Nanobody edits against an LVIVD repeat-containing protein

A surface that mixes hydrophobic side chains, charged residues and exposed backbone poses a double problem: a binder must cover the nonpolar patches while replacing the hydrogen bonds that polar groups lose when water is displaced. The strands and loops at this site on an LVIVD repeat-containing protein from Marinoscillum form such a surface. All structures and effects on binding described here come from computation, not experiment.

Target sequence, possibly one domain of the protein: MRVLISSLLMAGSLLIGCTDSFEPDFEQESVMGFKPIYADGDQQLALESARAIELAGKIYAYQNLLFVNEVGKGVHIFDNTDPKNPTNLRFLSIPGNNDVAIKKGVMYADSYNDLLALEVTQDTVLLLKRIESVMGFSEEYPFENNSYFECVDPEKGKVVGWERTELEKPKCYRP

Starting nanobody (VHH): EVQLVESGGGLVQAGGSLRLSCVASGITFSGHTTAWYRQPPGNERDWVATIKDGYKIYADSVKGRFTVSRDNAKNTLYLQMNSLEPEDTATYYCWDGESKIWGQGTLVTVSS

This is the structural model for those sequences.
């Protein structure tokens, strides 16, 4: 595929080195890149029973609670009153969510490209306000330049996040 | 280049202990949410433990036996595994929640 040729300031290749940084190589059997995470089409904003973490994102600590992001899907809520034994209490389902913060008792959360203001009680969640199209999330390609990614399949739903993993013969690349 | 590299896996008898390490390069763990996952042979990946700053949470199946810790000066995430059981046999993966990258994994085999 490549090789050989040209400028050899590149990548420590032995005799035939050239830089791979300018042209993607789609013939690689395996390369680190990004895999899209798709929305659950039935997911709704709701306070649900506790469930196991599947793909943990950011943790946000507030008073005696920990909020652990389930990438693209909402937050697990833990009671952390005893830091040696935190207890999984509930799951707050927020479609397309990757971050939360709490200020003056109001939770602010992204949902795709929107910003939500939420009132969360022990039993319910209430949407106080939605400000549309204020976040910069891309559904078309990962945030990192010069990355391989598994091409988005529009039949699988909206992309709610990206997971870096080993890909087999990826066909997509973000310069 | 951003990489997470796990080490410390191997063969151990049931009841034994192992300590896994994950060294990051190209990113800094400080302030990040980082985690351990495991994939038993022929099964899906399971979450094991997550740490951010001093906050730690564990899967029920490992509570009391595993301890996650992190040394930010060494940019290294650790998993201390005690009282190992054959059901702990898996490839263990390091995960950084900010950059959303996986390590390549380290195999732990627990023999009865």
């Amino acid at each position: 595929m490549r090789v050989l040729i040209s400028s050899l300031l590149m990548a420590g290749s032995l005799l035939i080195g050239c830089t791979d940084s300018f042209e993607p190589d789609f013939e690689q059997e395996s390369v680190m890149g990004f895999k899209p995470i798709y929305a659950d089409g039935d997911q709704q904003l709701a306070l649900e029973s506790a469930r196991a973490i599947e793909l943990a994102g950011k943790i946000y600590a507030y008073q005696n609670l920990l909020f652990v992001n389930e990438v693209g899907k909402g937050v697990h809520i833990f009671d952390n009153t005893d830091p040696k034994n935190p207890t999984n209490l509930r799951f707050l389902s927020i479609p397309g969510n990757n971050d939360v913060a709490i200020k003056k008792g109001v939770m602010y959360a992204d949902s795709y490209n929107d910003l939500l203001a939420l009132e969360v009680t022990q039993d319910t969640v209430l949407l106080l306000k939605r400000i549309e199209s204020v976040m910069g999330f891309s559904e078309e390609y990962p945030f990192e330049n010069n990355s391989y990614f598994e091409c988005v399949d529009p039949e699988k739903g909206k992309v709610v996040g990206w997971e870096r993993t080993e890909l087999e013969k990826p066909k997509c690349y973000r310069p | 280049e951003v990489q997470l590299v796990e080490s410390g896996g191997g063969l151990v008898q049931a009841g034994g202990s192992l300590r896994l390490s994950c060294v990051a390069s190209g990113i800094t763990f400080s302030g990040h949410t980082t985690a351990w996952y495991r994939q038993p042979p022929g099964n899906e990946r399971d979450w094991v433990a997550t740490i951010k700053d001093g906050y730690k949470i564990y899967a029920d199946s490992v509570k009391g036996r595993f301890t996650v810790s992190r040394d930010n000066a060494k940019n290294t995430l650790y998993l201390q595994m005690n009282s190992l059981e054959p059901e702990d046999t898996a490839t263990y993966y390091c995960w950084d929640g900010e950059s959303k990258i996986w390590g390549q994994g380290t195999l732990v085999t627990v023999s009865s």

Residues are numbered sequentially along each chain, not by an antibody scheme. The starting binder uses all three CDR loops and part of its framework, where Y37 and W102 rest on target L55 and W47 on target I53. Each variant is made from, and compared with, the best design so far, called the parent.

1. The edits are T33->V in CDR1 and K52->R and Y55->A in CDR2. Binder T33 lies against target G57, K58 and I59, both T33 and K52 hydrogen-bond to the target I59 backbone, and Y55 covers target A61 and L66. Predicted affinity is much lower, and no reliable binding arrangement emerges. Valine lacks threonine's hydroxyl and alanine gives up a ring's worth of surface, so either could contribute, but the three effects cannot be separated.

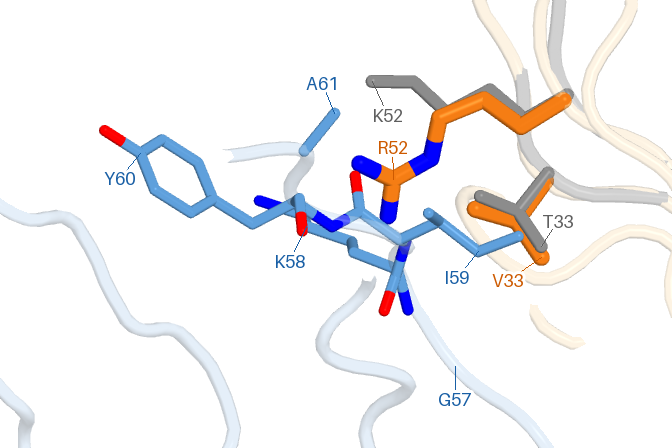
Binder K52->R and T33->V overlaid on the parent's pose near target G57 to A61, with old side chains gray, new ones orange and target residues blue. Here and below, any dashes link polar atoms that lie close in one sampled model; the text counts only contacts that most of the models share.

2. K56->F replaces a CDR2 lysine that only grazes target P86. Predicted affinity is essentially unchanged, and the parent is kept. The phenylalanine brushes target P83 and P86, and neighboring binder I57 gains a contact with target L66. The ring probably buries too little surface here to matter.

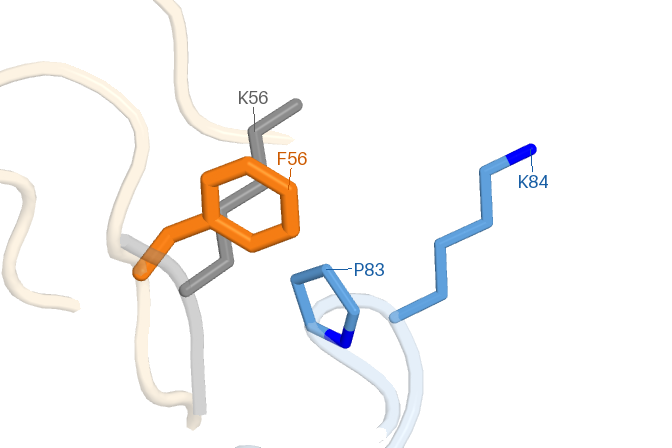
Binder K56->F beside target P83 and K84.

3. Y55->L and I57->E in CDR2 are combined with S99->R in CDR3. Binder Y55 contacts target A61 and L66, I57 sits against target V68, F78 and P86, and S99 just reaches target F143. The set is computed to be strongly unfavorable, and the binder cannot be placed with confidence. A carboxylate in the hydrophobic patch is a plausible cause, though it is not tested alone here.

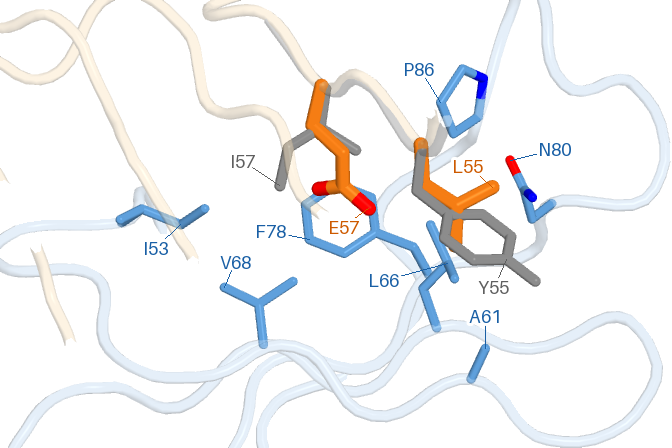
Binder I57->E and Y55->L overlaid on the parent's pose near target A61, L66, V68, F78 and P86.

4. I57->F alone exchanges the branched side chain on target V68, F78 and P86 for an aromatic one. The edit is expected to hurt severely, and it yields no dependable complex. Since phenylalanine is also hydrophobic, its greater size or flat shape is the likely difficulty.

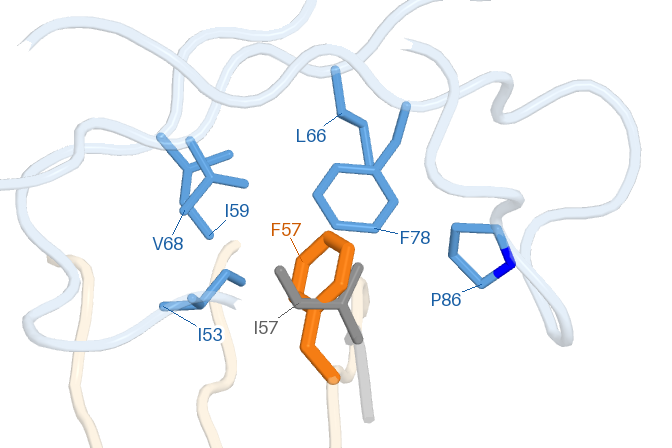
Binder I57->F among target I53, I59, L66, V68, F78 and P86.

5. This variant carries T33->V, Y55->F, K56->G and K100->D. Binder T33 bonds to the target I59 backbone, Y55 meets target A61 and L66, and K56 skims target P86. In CDR3, K100 contacts target V71 and shares a backbone hydrogen bond with target R164. Predicted affinity falls sharply, leaving the placement uncertain. The lost threonine hydroxyl, a more flexible CDR2 and the charge reversal are all possible reasons.

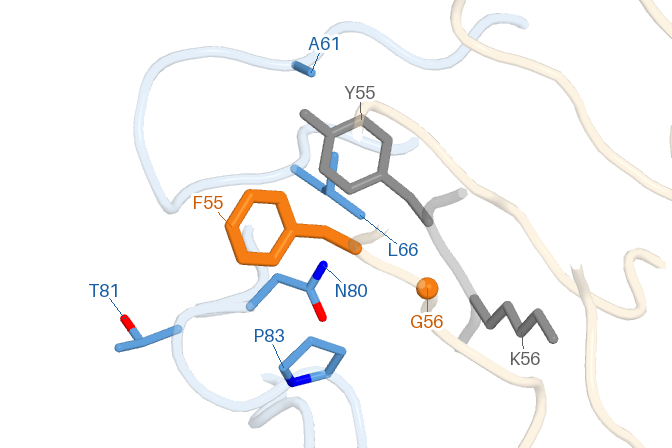
Binder Y55->F and K56->G with target A61, L66, N80, T81 and P83.

6. I57->D puts a short acidic side chain where isoleucine meets target V68, F78 and P86. It is computed to be highly unfavorable, with no trustworthy bound structure. Aspartate probably gives up nonpolar packing while paying to shed water beside residues that cannot offset its charge.

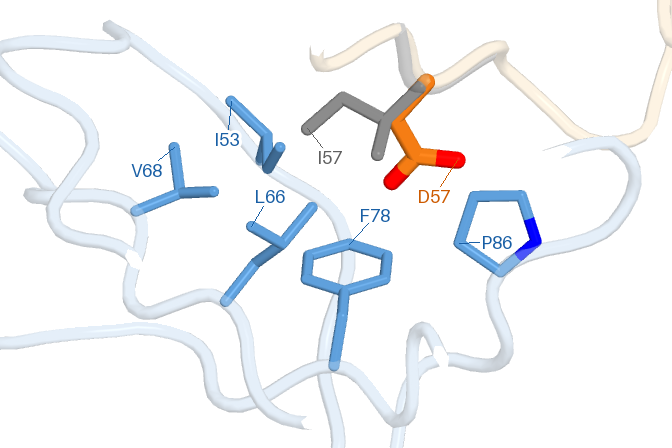
Binder I57->D overlaid on the parent's pose near target V68, F78 and P86.

7. Y55->K accompanies two CDR3 edits, K100->N and I101->D. Binder Y55 rests on target A61 and L66, K100 on target V71, and I101 on target R164. Predicted affinity is far lower, and the new contacts cannot be established. Although aspartate could in principle pair with arginine, the loss of nonpolar surface in two loops may outweigh any such attraction.

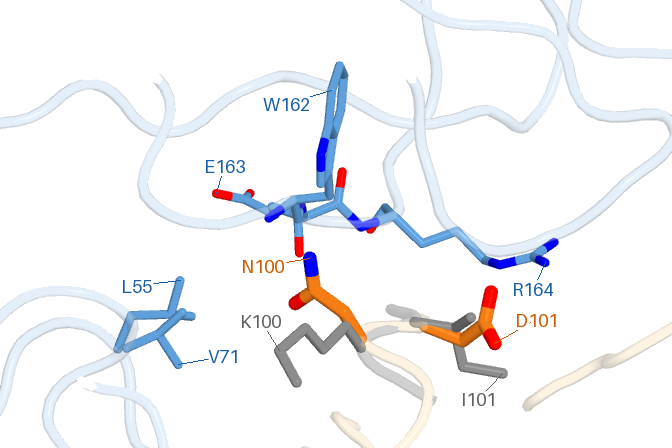
Binder K100->N and I101->D overlaid on the parent's pose near target V71, W162, E163 and R164.

8. CDR2 receives T50->V, Y55->E, K56->Y and I57->F. Binder T50 contacts target I59, Y55 and I57 span the nonpolar surface around target L66 and F78, and K56 lightly meets target P86. Together the edits are expected to hurt greatly, and no convincing pose is found. I57->F has a similar effect alone in variant 4 and may be sufficient, so little can be inferred about the others.

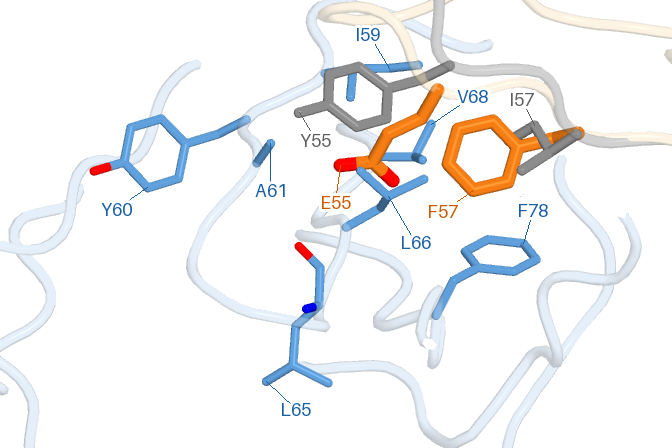
Binder I57->F and Y55->E overlaid on the parent's pose near target I59, A61, L66, V68 and F78.

9. E98->D shortens by one methylene the CDR3 acid that lies against target K58. Predicted affinity is much higher, and this variant becomes the parent. Binder D98 contacts the same lysine, so the contacts alone do not explain the gain. The shorter side chain may hold its charge near the lysine with less conformational freedom to lose.

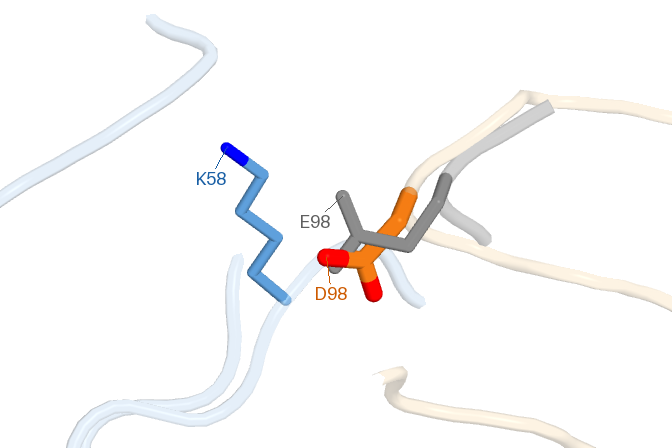
Binder E98->D next to target K58.

10. T33->S, K52->Y and Y55->I alter the two binder residues that hydrogen-bond to the target I59 backbone and the tyrosine on target A61 and L66. The combination is computed to be favorable and is carried forward with D98. Binder S33 now bonds to the target G57 backbone while touching target K58 and I59. Y52 leans on target I59 without a hydrogen bond, I55 contacts target L66, and I57 loses target V68. Retaining a small hydroxyl side chain beside nonpolar packing may suit this strand, but no single edit can be credited.

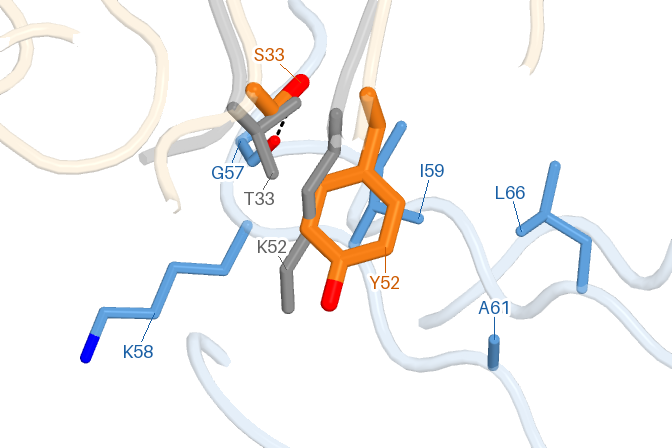
Binder T33->S and K52->Y with target G57, K58, I59, A61 and L66.

11. The edits are T50->V and I55->Y in CDR2 and W95->Y and G97->F in CDR3. Binder T50 and G97 make only glancing contacts along target A56 to I59, and I55 touches target L66. W95 lies on target L55 and E163 and bonds to the target A56 backbone. Predicted affinity drops steeply, and the binder shifts. V50 meets target I59, Y55 target A61 and L66, F97 target G57 and K58, and W47 gains target A56. However, Y95 makes no stable contact, S33 loses its hydrogen bond and its hold on target I59, and Y37 leaves target L55. Removing the indole, or wedging a ring in at position 97, probably disturbs the center of the interface.

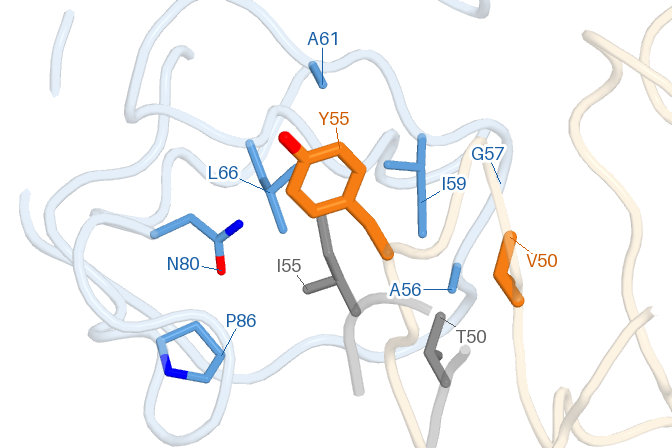
Binder I55->Y and T50->V with target A56, I59, A61 and L66.

12. T28->F and H32->Y in CDR1 are joined by G97->A. Neither CDR1 residue has a lasting target contact, and binder G97 grazes target A56, G57 and K58. The set is computed to be very unfavorable, so variant 10 remains the parent. F28 and Y32 also lack stable contacts. A97 settles on target G57, but S33 and D98 both lose target K58, and Y37 loses target L55. These losses may explain the result, though which edit causes them is unclear.

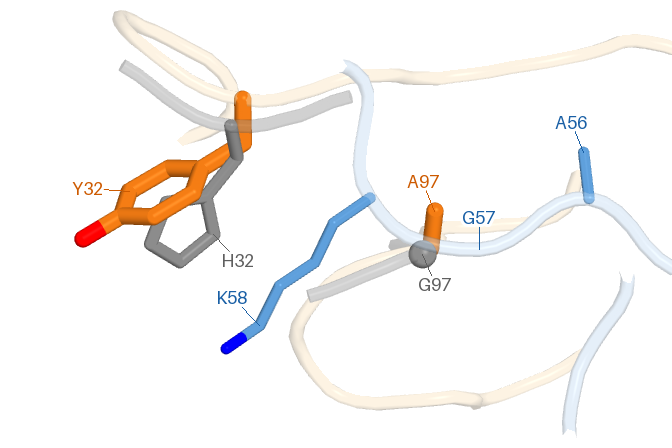
Binder G97->A and H32->Y with target A56, G57 and K58.

13. S33->R replaces the serine that bonds to the target G57 backbone and touches target K58 and I59. This edit is expected to hurt badly, and no reliable complex is obtained. Arginine is probably too long for a position so close to the strand, and it brings positive charge toward target K58.

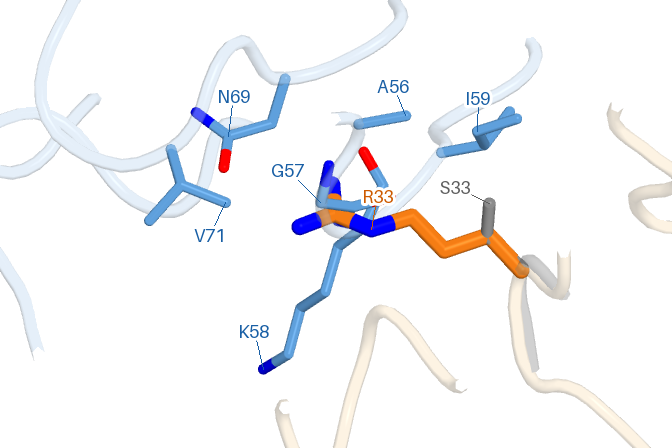
Binder S33->R overlaid on the parent's pose near target A56 to I59, N69 and V71.

14. H32->Y, S33->N, K56->I and G97->A are made together. Of the old residues, only binder S33 is closely engaged, along target G57 to I59, while K56 and G97 make marginal contacts and H32 none that persist. Predicted affinity is far lower, and the binding geometry is unresolved. Asparagine can form hydrogen bonds, but its amide may not fit where serine does; the other edits could also contribute.

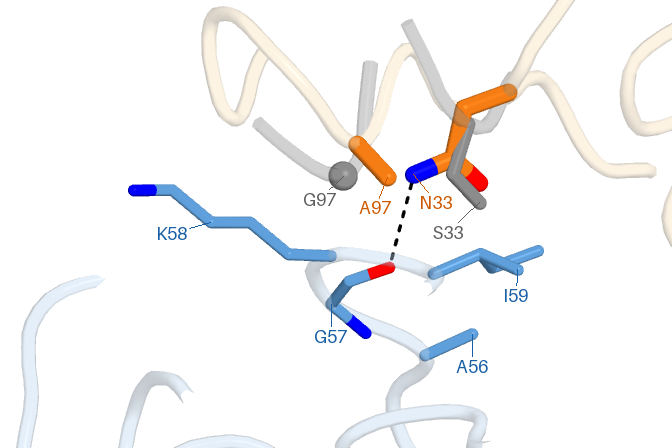
Binder S33->N and G97->A with target A56 to I59.

15. This variant combines S33->N, Y52->R, I55->H and I101->L. Binder S33 and Y52 both touch target I59, I55 touches target L66, and I101 touches target R164. The edits are computed to be strongly unfavorable, without a dependable pose. S33->N is shared with variant 14 and is again a suspect, although more polar side chains at 52 and 55 may also suit their hydrophobic partners poorly.

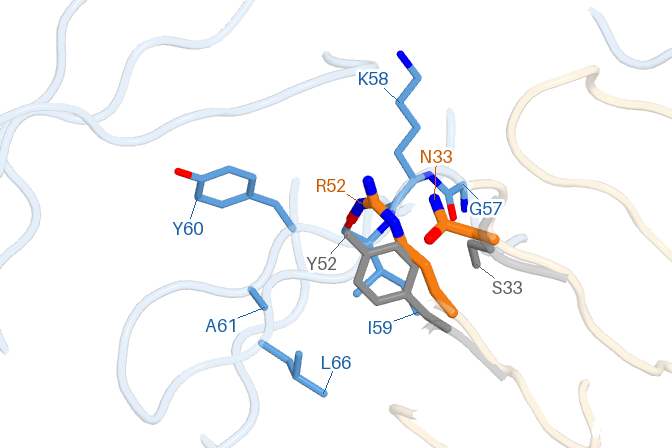
Binder S33->N and Y52->R overlaid on the parent's pose near target G57 to A61 and L66.

16. The edits are T28->F, H32->Y, G97->A and S99->R. In the parent, binder G97 skims target A56 to K58, and the other three have no persistent contact. Predicted affinity is higher, and all four are kept. A97 rests on target G57, while F28, Y32 and R99 form no stable contacts. Binder K100 gains target W162 and E163, and S33 loses target K58 and its bond to target G57. Only S99->R distinguishes this design from variant 12, so it accounts for the reversal in this background. Its effect appears indirect, perhaps through CDR3 conformation, since D98 keeps target K58 here.

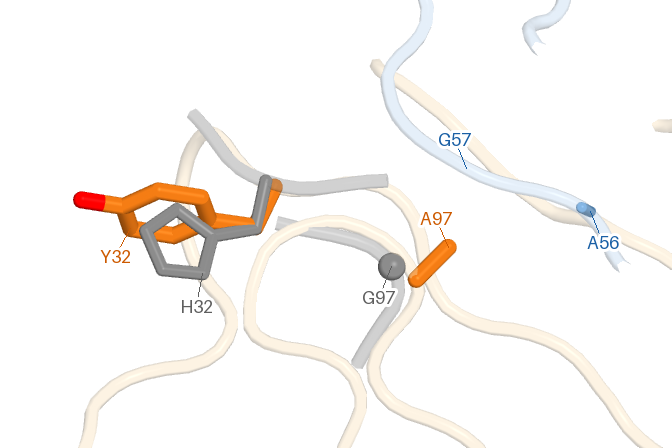
Binder G97->A and H32->Y with target A56 and G57.

Variant 16 is the best design overall, with much higher predicted affinity than the start and a confidently modelled interface. It carries T28->F, H32->Y, T33->S, K52->Y, Y55->I, G97->A, E98->D and S99->R.

Final sequence: EVQLVESGGGLVQAGGSLRLSCVASGIFFSGYSTAWYRQPPGNERDWVATIYDGIKIYADSVKGRFTVSRDNAKNTLYLQMNSLEPEDTATYYCWDADRKIWGQGTLVTVSS

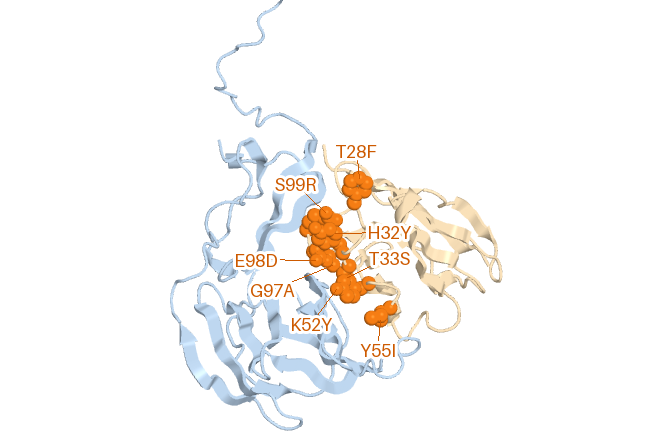
The final complex, with the target pale blue, the binder pale orange and side chains that differ from the start shown as orange spheres.

The predictions favor a binder with an aromatic core that both covers the target and satisfies its backbone. Binder W95 and W102 lie on target L55 and E163, W47 covers target I53, and Y37 and W95 bond to the backbone of the target loop around A56. Binder K100 and W102 pair backbone to backbone with target R164. The framework residues are never edited and W95 changes only alongside other edits, so their importance is inferred mainly from contacts.

Around this core, the clearest predicted preferences are aspartate over glutamate at binder position 98, facing target K58, and isoleucine at 57, facing target F78. Position 33 appears to suit a small residue such as serine or threonine. Y52 on target I59, I55 on target L66 and A97 on target G57 are favored only as parts of combinations, and R99 is expected to help in the final background despite lacking a stable contact. The predictions argue against an acid or an aromatic ring at 57 and arginine at 33 and, less certainly, against asparagine or valine at 33, bulk at 97, and replacing W95 or K100.